Reviewing a nanobody interface with a mycobacterial PemK/MazF toxin

The surface covered by this nanobody combined a strand bearing hydrophobic side chains, an acidic loop leading into it, and a neighbouring loop with an exposed phenylalanine. It belonged to a PemK/MazF family toxin from a type II toxin-antitoxin system of the Mycobacterium avium complex. All structures and outcomes here were computed, and no affinity was measured.

Target sequence: MNRAMQSNVYRVDFGRGPTPWVVLSNDSRNRNLDTVLAARITTTTTNARPPTVVPLNAADPVSGYVLVDDIVQLYHDELTEPFGSLSLPTMREISAALRIALP

Starting nanobody: QVQLVESGGGLVQAGGSLTLSCVASGRISNVNAMGWFRQAPGKEREFVAAIGLSSDSTNYADSVKGRFTISRDDAKNTVYLQMNSLKPEETAVYYCAATLSLLSRIDEYYYQYWGQGTQVTVSS

Predicted complex (target, then binder):
């Protein structure tokens, strides 16, 4: 059984083509439960960007924005196409955004 | 993965009633809510109604409140849309959709799974 790891990016196909998602949940949870918590990565943004939208940078494997407050539960076997890991600076910004979304 | 299959569409006279069904199959335990959207010819797809899968909470577009009722049968993994007092402008393809997200039941952007749609035609 493949186990998704925190900070890893996966492309997930819900039936309308693959879209990128990043695993947010800690690896203890990821190893011990059937699901992970993940956030959507999008290429679109508005001119007004709330603090829960984290931009990706050149060190990240994809470009776009993480929608940190759009958290879903995904099963490990839905995360079949690994696509790199987010950088440490990006993950620190995500942690800050999580405190805003889930105080 | 989740599959959604709509049924119950058809031709109905203005003022009439119609019940749409949406059967969900596959791995639905992480689905937060199911809803109905509709798209009339030449228009953008719009929200109609939604229901939470862990509660009785419902949401309706203002244009359908009091006339449409969304309900669910957990034993059959089915969501129903009872449509009463139908108007010709409600002619559209009606889509069942499911969201894993907790953020919005009314914004289609947050819905991951979609059915193929069922045509409803309301004649005068």
């Amino acid at each position: 059984m493949n186990r998704a790891m925190q900070s890893n990016v996966y492309r997930v196909d819900f039936g309308r083509g693959p879209t990128p998602w990043v695993v947010l949940s800690n690896d203890s949870r990821n190893r011990n439960l059937d699901t992970v918590l993940a956030a959507r990565i999008t290429t679109t943004t508005t001119n007004a960007r709330p603090p829960t939208v984290v931009p990706l940078n050149a060190a990240d494997p994809v470009s776009g924005y993480v929608l940190v407050d759009d958290i879903v539960q995904l099963y490990h076997d839905e995360l079949t196409e690994p696509f790199g890991s987010l950088s440490l600076p990006t993950m620190r910004e995500i942690s800050a955004a999580l405190r805003i979304a889930l105080p | 993965q989740v599959q959604l299959v709509e049924s119950g569409g058809g031709l109905v006279q203005a003022g009439g009633s119609l019940t749409l069904s949406c059967v969900a199959s596959g791995r639905i335990s992480n689905v937060n809510a199911m809803g109905w959207f509709r798209q009339a010819p030449g228009k953008e797809r719009e929200f109609v109604a939604a229901i939470g899968l862990s509660s009785d909470s419902t949401n309706y577009a203002d244009s359908v409140k009091g006339r449409f009722t969304i309900s669910r049968d957990d034993a059959k993994n089915t969501v129903y849309l009872q449509m009463n007092s139908l108007k010709p402008e409600e002619t559209a393809v009606y889509y069942c959709a499911a969201t894993l997200s907790l953020l919005s039941r009314i914004d289609e952007y947050y819905y991951q799974y979609w059915g193929q749609g069922t045509q409803v035609t309301v004649s005068s």

Residues are numbered sequentially along each chain, without an antibody numbering scheme. In the starting model, the binder's CDR3 loop reached from target F14 and V72 across the acidic pair D69 and D70 to R40. CDR1 met target Q73, Y75 and D77, while framework residues touched D13, R16 and E78. Every mutation was in the binder, and each mutant was built on the running best and compared with it.

The first mutant was L100V, at a CDR3 leucine that packed against target F14 and V72. Predicted binding was much weaker, and the complex could not be modelled reliably. Valine is also hydrophobic, but it is shorter and branches next to the backbone, so it probably could not fill the same space.

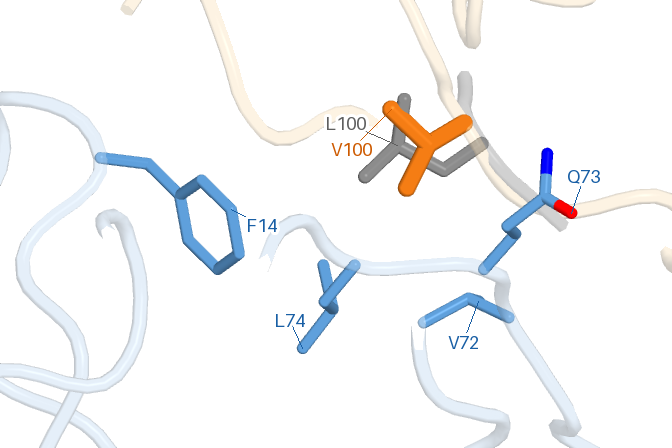
L100V is shown with the old side chain in gray, the new one in orange, and target F14, V72, Q73 and L74 in blue. Only one of the repeated predictions is pictured each time, with dashes for its possible hydrogen bonds; some don't hold up in repeat predictions, and the text doesn't count them.

L103K replaced a leucine lying against target D69 and D70. It was predicted to be tolerated, with no real change, and was not carried forward. The lysine lay along D69 and formed a salt bridge with it, but no longer packed on D70. An exposed salt bridge competes with water, which may explain why it brought no net gain.

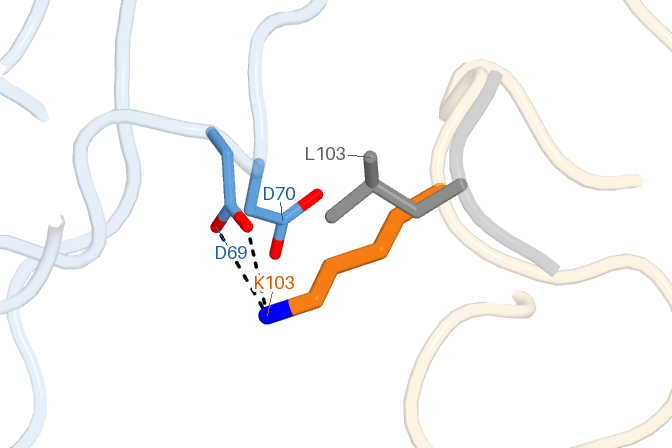
L103K is shown beside target D69 and D70.

Next came S101R, at a serine that hydrogen-bonded to target D70. The mutation was predicted to be damaging. Arginine formed salt bridges with D69 and D70, packed on D70 and hydrogen-bonded to the D69 backbone. Binder L102 gained contact with target I71, while binder L103 left D69. These contacts do not explain the decline, though the long side chain may have been awkward to accommodate.

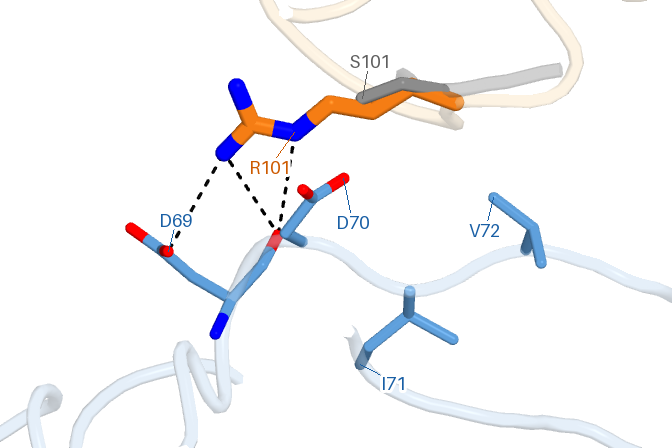
S101R is shown with target D69, D70, I71 and V72.

Y109K, Y110T and Y113R changed three CDR3 tyrosines together. Y109 had packed on target R40 and L67 and hydrogen-bonded to R40 and T42, Y110 had rested on target D70, and Y113 on target F14. Predicted binding was far weaker, with no dependable binding mode. Lost aromatic packing was a plausible cause, but the damage could not be assigned to one position.

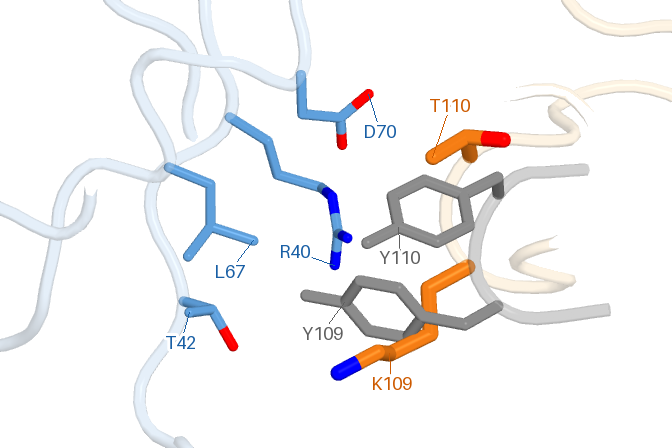
Y109K and Y110T are shown with target R40, T42, L67 and D70.

Another mutant combined L100G, L103F and Y113D. L100 and Y113 had both contacted target F14, while L103 had covered the acidic pair. The set was predicted to be severely damaging and gave no trustworthy complex. Glycine and aspartate would have stripped hydrophobic cover from F14, so little could be concluded about L103F.

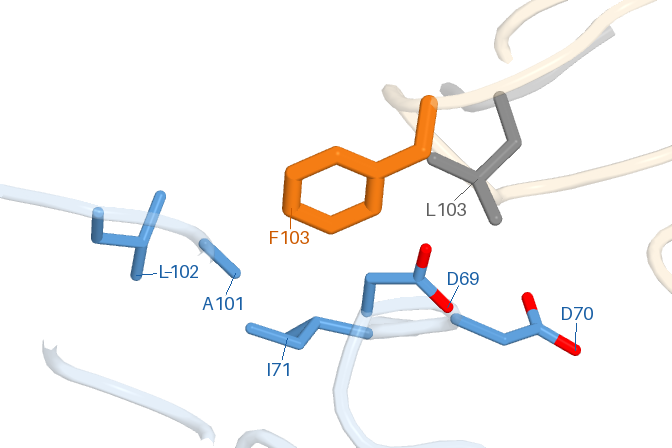
L103F is shown near target D69, D70, I71, A101 and L102.

S101D and Y113F altered the serine bonded to target D70 and the tyrosine on target F14. Much weaker binding was predicted, and the nanobody's placement became uncertain. Repulsion between the new aspartate and the target's acidic loop seemed the likelier cause, although the loss of the tyrosine hydroxyl was not tested separately.

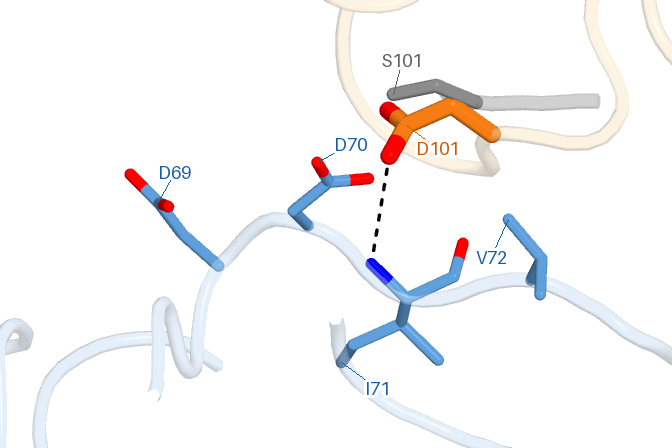
S101D is shown with target D69, D70, I71 and V72.

L100Y, L103P and Y109V changed residues that met target F14 and V72, the acidic pair, and the area around R40, respectively. Together they were predicted to be highly damaging, leaving no reliable structure. Tyrosine may have crowded the leucine's space, and proline may have distorted CDR3, but neither effect was isolated.

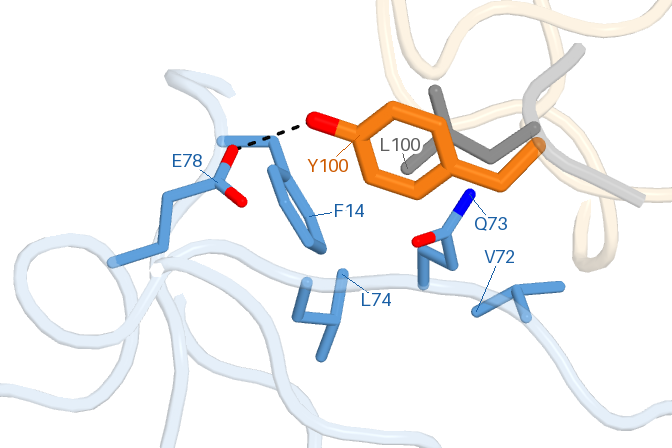
L100Y is shown with target F14, V72, Q73, L74 and E78.

Y113S, on its own, removed the binder ring that packed on target F14. Predicted binding became far weaker, and no convincing complex emerged. Serine keeps a hydroxyl but offers almost no packing surface, suggesting that the ring mattered, either against F14 or as a support for CDR3.

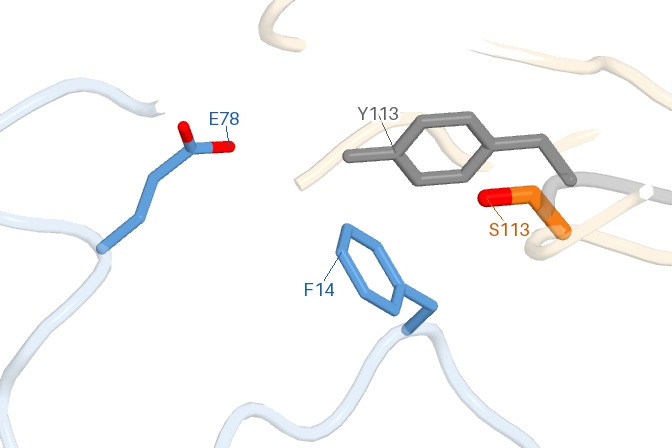
Y113S is shown near target F14 and E78.

S101P and Y110D both changed residues in contact with target D70. The pair was predicted to be very damaging, and the binding mode was unresolved. Proline could not donate the serine's hydrogen bond, and aspartate would have brought negative charge toward D70. Either might have been enough.

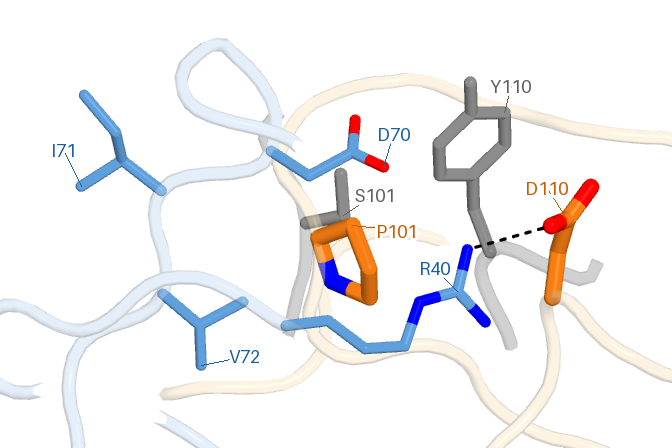
S101P and Y110D are shown with target R40, D70, I71 and V72.

The single mutation Y110L exchanged the tyrosine resting on target D70 for a branched hydrocarbon side chain. The prediction was for much weaker binding, without a credible placement. Hydrophobicity alone apparently did not suffice here. A flat ring with a polar tip probably suited this charged surface better.

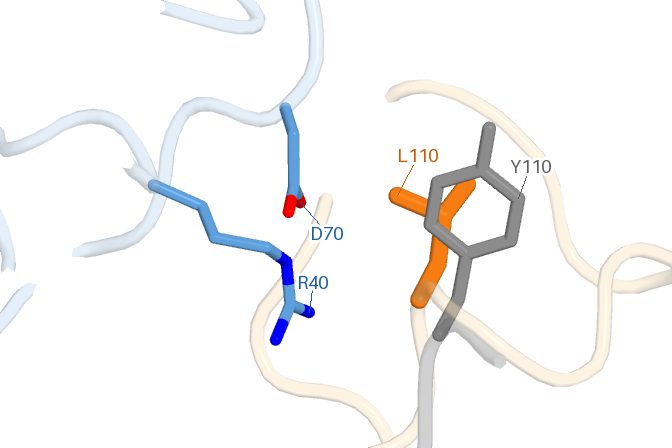
Y110L is shown with target R40 and D70.

Y109T was paired with Y111F. Y109 had lain against target R40 and L67 and bonded to T42, whereas Y111 had no steady target contact. Predicted binding was stronger, and this mutant became the running best. T109 kept the backbone hydrogen bond to R40 and added one through its side chain, while F111 remained uninvolved. Elsewhere, binder L102 packed on target I71 and formed a backbone-to-backbone hydrogen bond with it, binder R105 made a salt bridge with target D69, and binder S101 lost its bond to D70. CDR3 seemed to have resettled against the strand, though neither mutation could be credited alone.

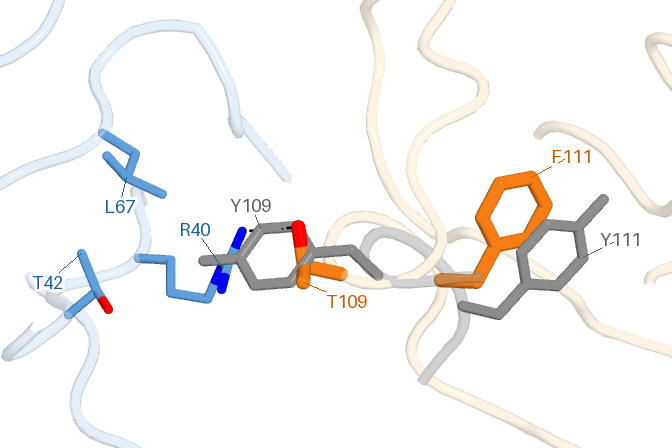
Y109T and Y111F are shown with target R40, T42 and L67.

R105I and T109G then replaced the arginine paired with target D69 and the threonine bonded to target R40. This combination was predicted to be damaging. I105 made no steady contact, and G109 kept only the backbone bond to R40. Binder L103 gained contact with target L102, while binder Q1 lost its bond to target D13. Glycine may have loosened the loop, but the two effects were not separated.

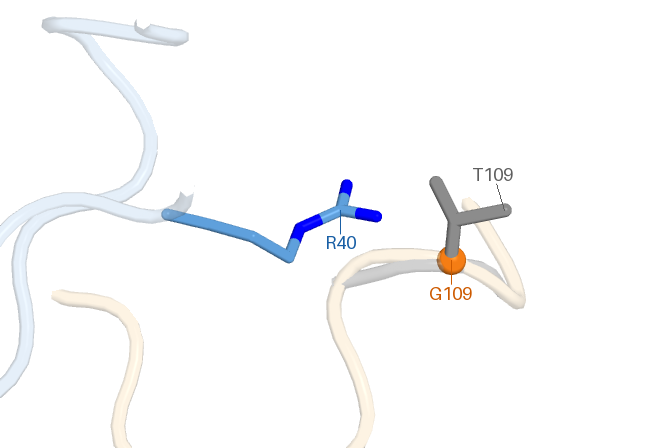
T109G is shown beside target R40.

S101N, S104G and I106L were introduced together. By now S101 only grazed the target from D69 to V72, and the other two residues had no steady contact. The set was predicted to be advantageous and was carried forward. N101 hydrogen-bonded to the target D69 backbone, while G104 and L106 still made no lasting contact. Binder L102 added packing on target V72, and binder L103 on target I71 and L102. The amide's longer reach and glycine's freedom to turn may both have helped to seat the loop.

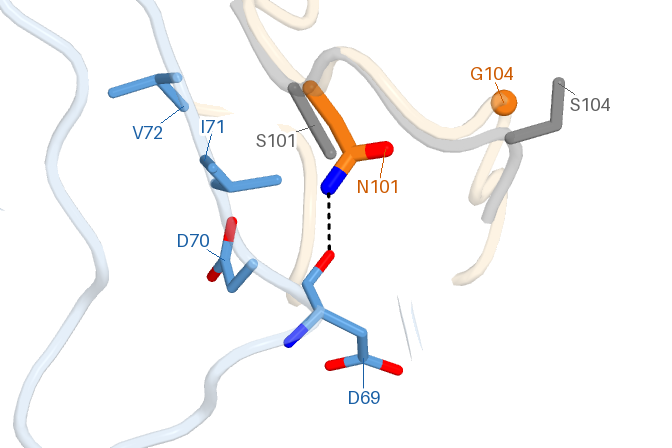
S101N and S104G are shown with target D69, D70, I71 and V72.

The following mutant carried N101S, Y110K and Q112M. N101 had bonded to the target D69 backbone, Y110 had packed on the acidic pair and now also hydrogen-bonded to D69, and Q112 had touched target F14. Predicted binding was far weaker. S101 made only glancing contact, K110 packed on D70 alone, and binder L102 left target V72. M112 reached target F14, W21 and V72, but its wider contact apparently could not offset the losses around D69.

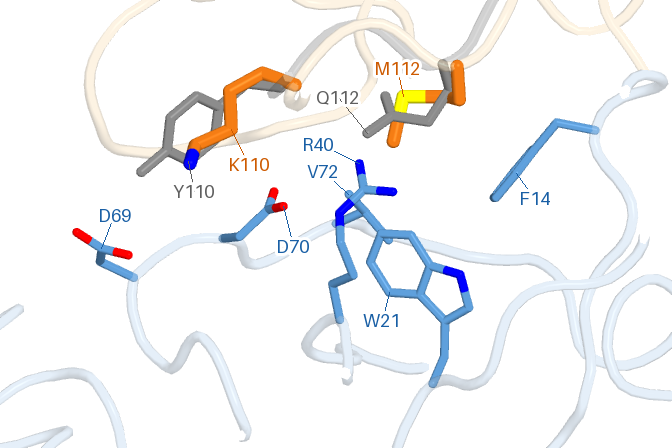
Q112M and Y110K are shown with target F14, W21, R40, D69, D70 and V72.

R27I and N30W in CDR1 were combined with N101G. R27 had formed a salt bridge with target D77, N30 had bonded to the target Q73 backbone, and both had packed on target Y75. N101 had held the D69 backbone. The mutant was predicted to be severely damaging and could not be placed with confidence. Removing polar anchors from both loops was a likely cause, though their shares were unknown.

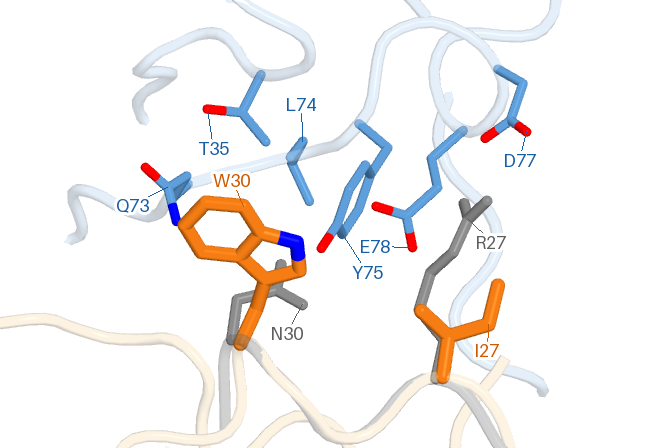
N30W and R27I, overlaid on the earlier design's pose, are shown with target T35, Q73, L74, Y75, D77 and E78.

R105I was then tried alone, again replacing the arginine that formed a salt bridge with target D69. Stronger binding was predicted, making this the running best. I105 packed on D69 and binder N101 gained a hydrogen bond to target D70, while binder N30 lost contact with target Y75. A compact side chain may have let the loop settle more favorably. The earlier decline with R105I could therefore have come from T109G or from the different residues then at 101, 104 and 106.

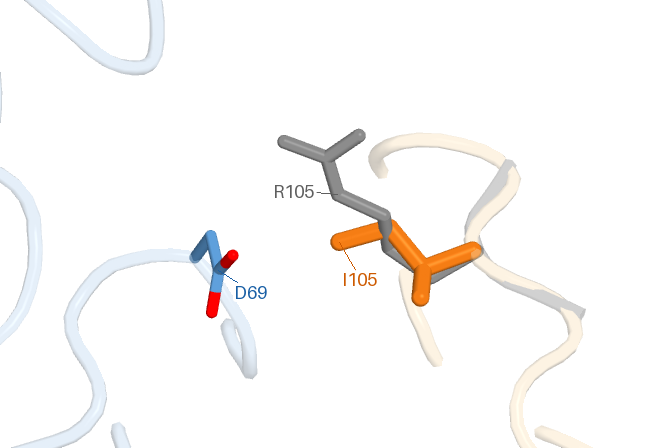
R105I is shown beside target D69.

N30G, L103Q and I105M changed the asparagine bonded to target Q73, the leucine packed on target D69, I71 and L102, and the isoleucine on D69. Predicted binding was much weaker. G30 lost steady contact, and Q103 and M105 merely brushed the surface. Binder N101 and T109 lost their bonds involving backbone atoms, and binder L102 left target V72. The spread of losses suggested a general loosening that could not be traced to one mutation.

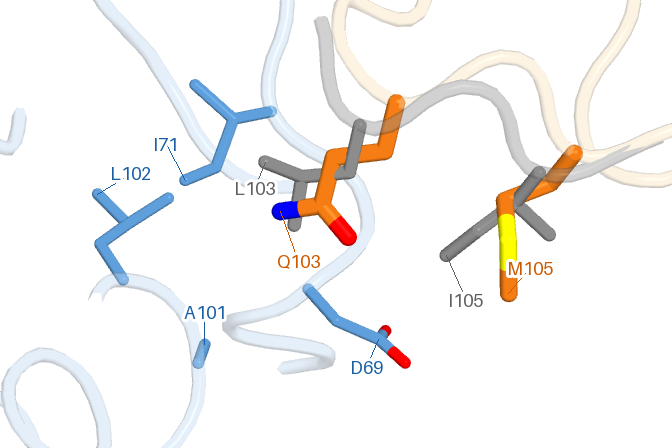
L103Q and I105M are shown with target D69, I71, A101 and L102.

I105F, Y110S and Y113H replaced residues that packed on target D69, the acidic pair and F14, respectively. They were predicted to be highly damaging. F105 had no steady contact and S110 scarcely reached D70, though H113 still packed on F14. Binder N101 lost the D69 backbone, and binder T109 held R40 through its side chain instead of its backbone. Given the result for Y110L, losing that tyrosine was a likely contributor.

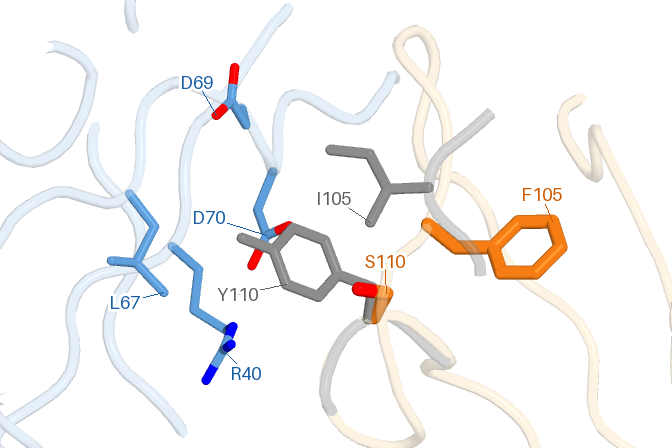
Y110S and I105F are shown with target R40, L67, D69 and D70.

N101S and L102Y altered the asparagine bonded to target D69 and D70 and the leucine that lay on target I71 and V72, backbone-bonded to I71. Far weaker binding was predicted. S101 kept only the D70 bond, and Y102 hardly touched I71. Binder L103 shifted from target I71 and L102 toward D70, and binder I105 left D69. The larger ring may have pushed CDR3 off the strand, although N101S could also have contributed.

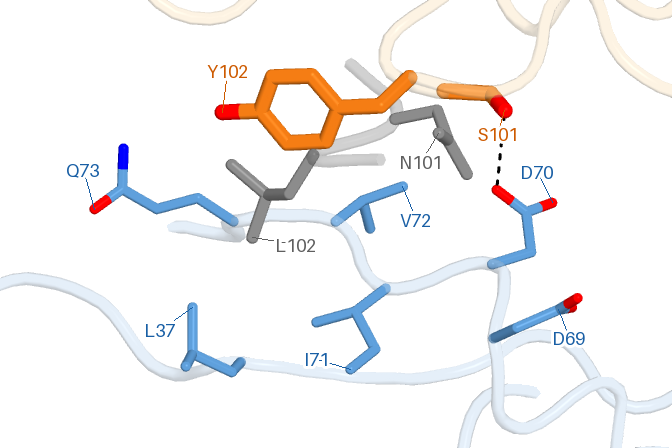
N101S and L102Y are shown with target L37, D69, D70, I71, V72 and Q73.

The best design overall carried S101N, S104G, R105I, I106L, Y109T and Y111F. Its predicted binding was much stronger than that of the starting nanobody, and its interface was modelled with confidence.

Final nanobody: QVQLVESGGGLVQAGGSLTLSCVASGRISNVNAMGWFRQAPGKEREFVAAIGLSSDSTNYADSVKGRFTISRDDAKNTVYLQMNSLKPEETAVYYCAATLNLLGILDETYFQYWGQGTQVTVSS

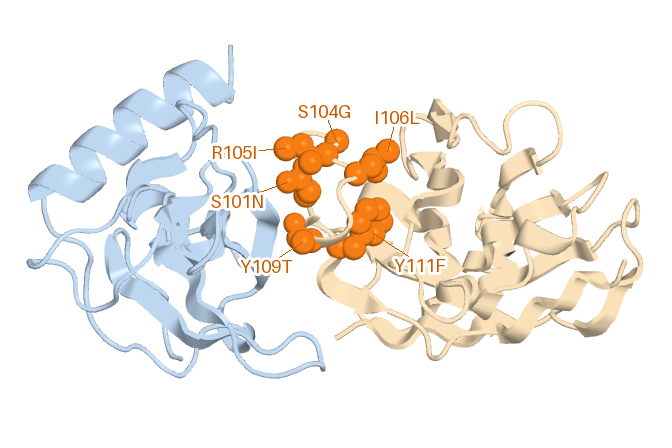
The final complex is shown with the target in pale blue, the binder in pale orange, and side chains that differ from the start as orange spheres.

The predictions favored a binder that covered target F14 and V72 with leucine at 100 and an aromatic ring at 113, and met target D69 and D70 with tyrosine at 110. Single mutations at each of these positions were very damaging. Along the strand, the favored arrangement had binder L102 backbone-bonded to target I71, with binder L103 packed beside it. A neutral amide at 101 and threonine at 109 supplied hydrogen bonds to the acidic loop and to R40, though both arrived with other mutations. CDR1 retained R27, S29 and N30 against target D77, Y75 and Q73, but their individual worth was not established.

The predictions argued against shrinking the side chains at 100 and 113 or replacing the ring at 110. On weaker evidence, they also disfavored acidic residues near target D69 and D70 and a bulky ring at binder 102. Above all, the acidic loop did not simply reward positive charge. Lysine at 103 brought no gain, arginine at 101 was damaging, and isoleucine was preferred to arginine at 105 in the final loop. Close packing and neutral hydrogen bonds were favored there over salt bridges.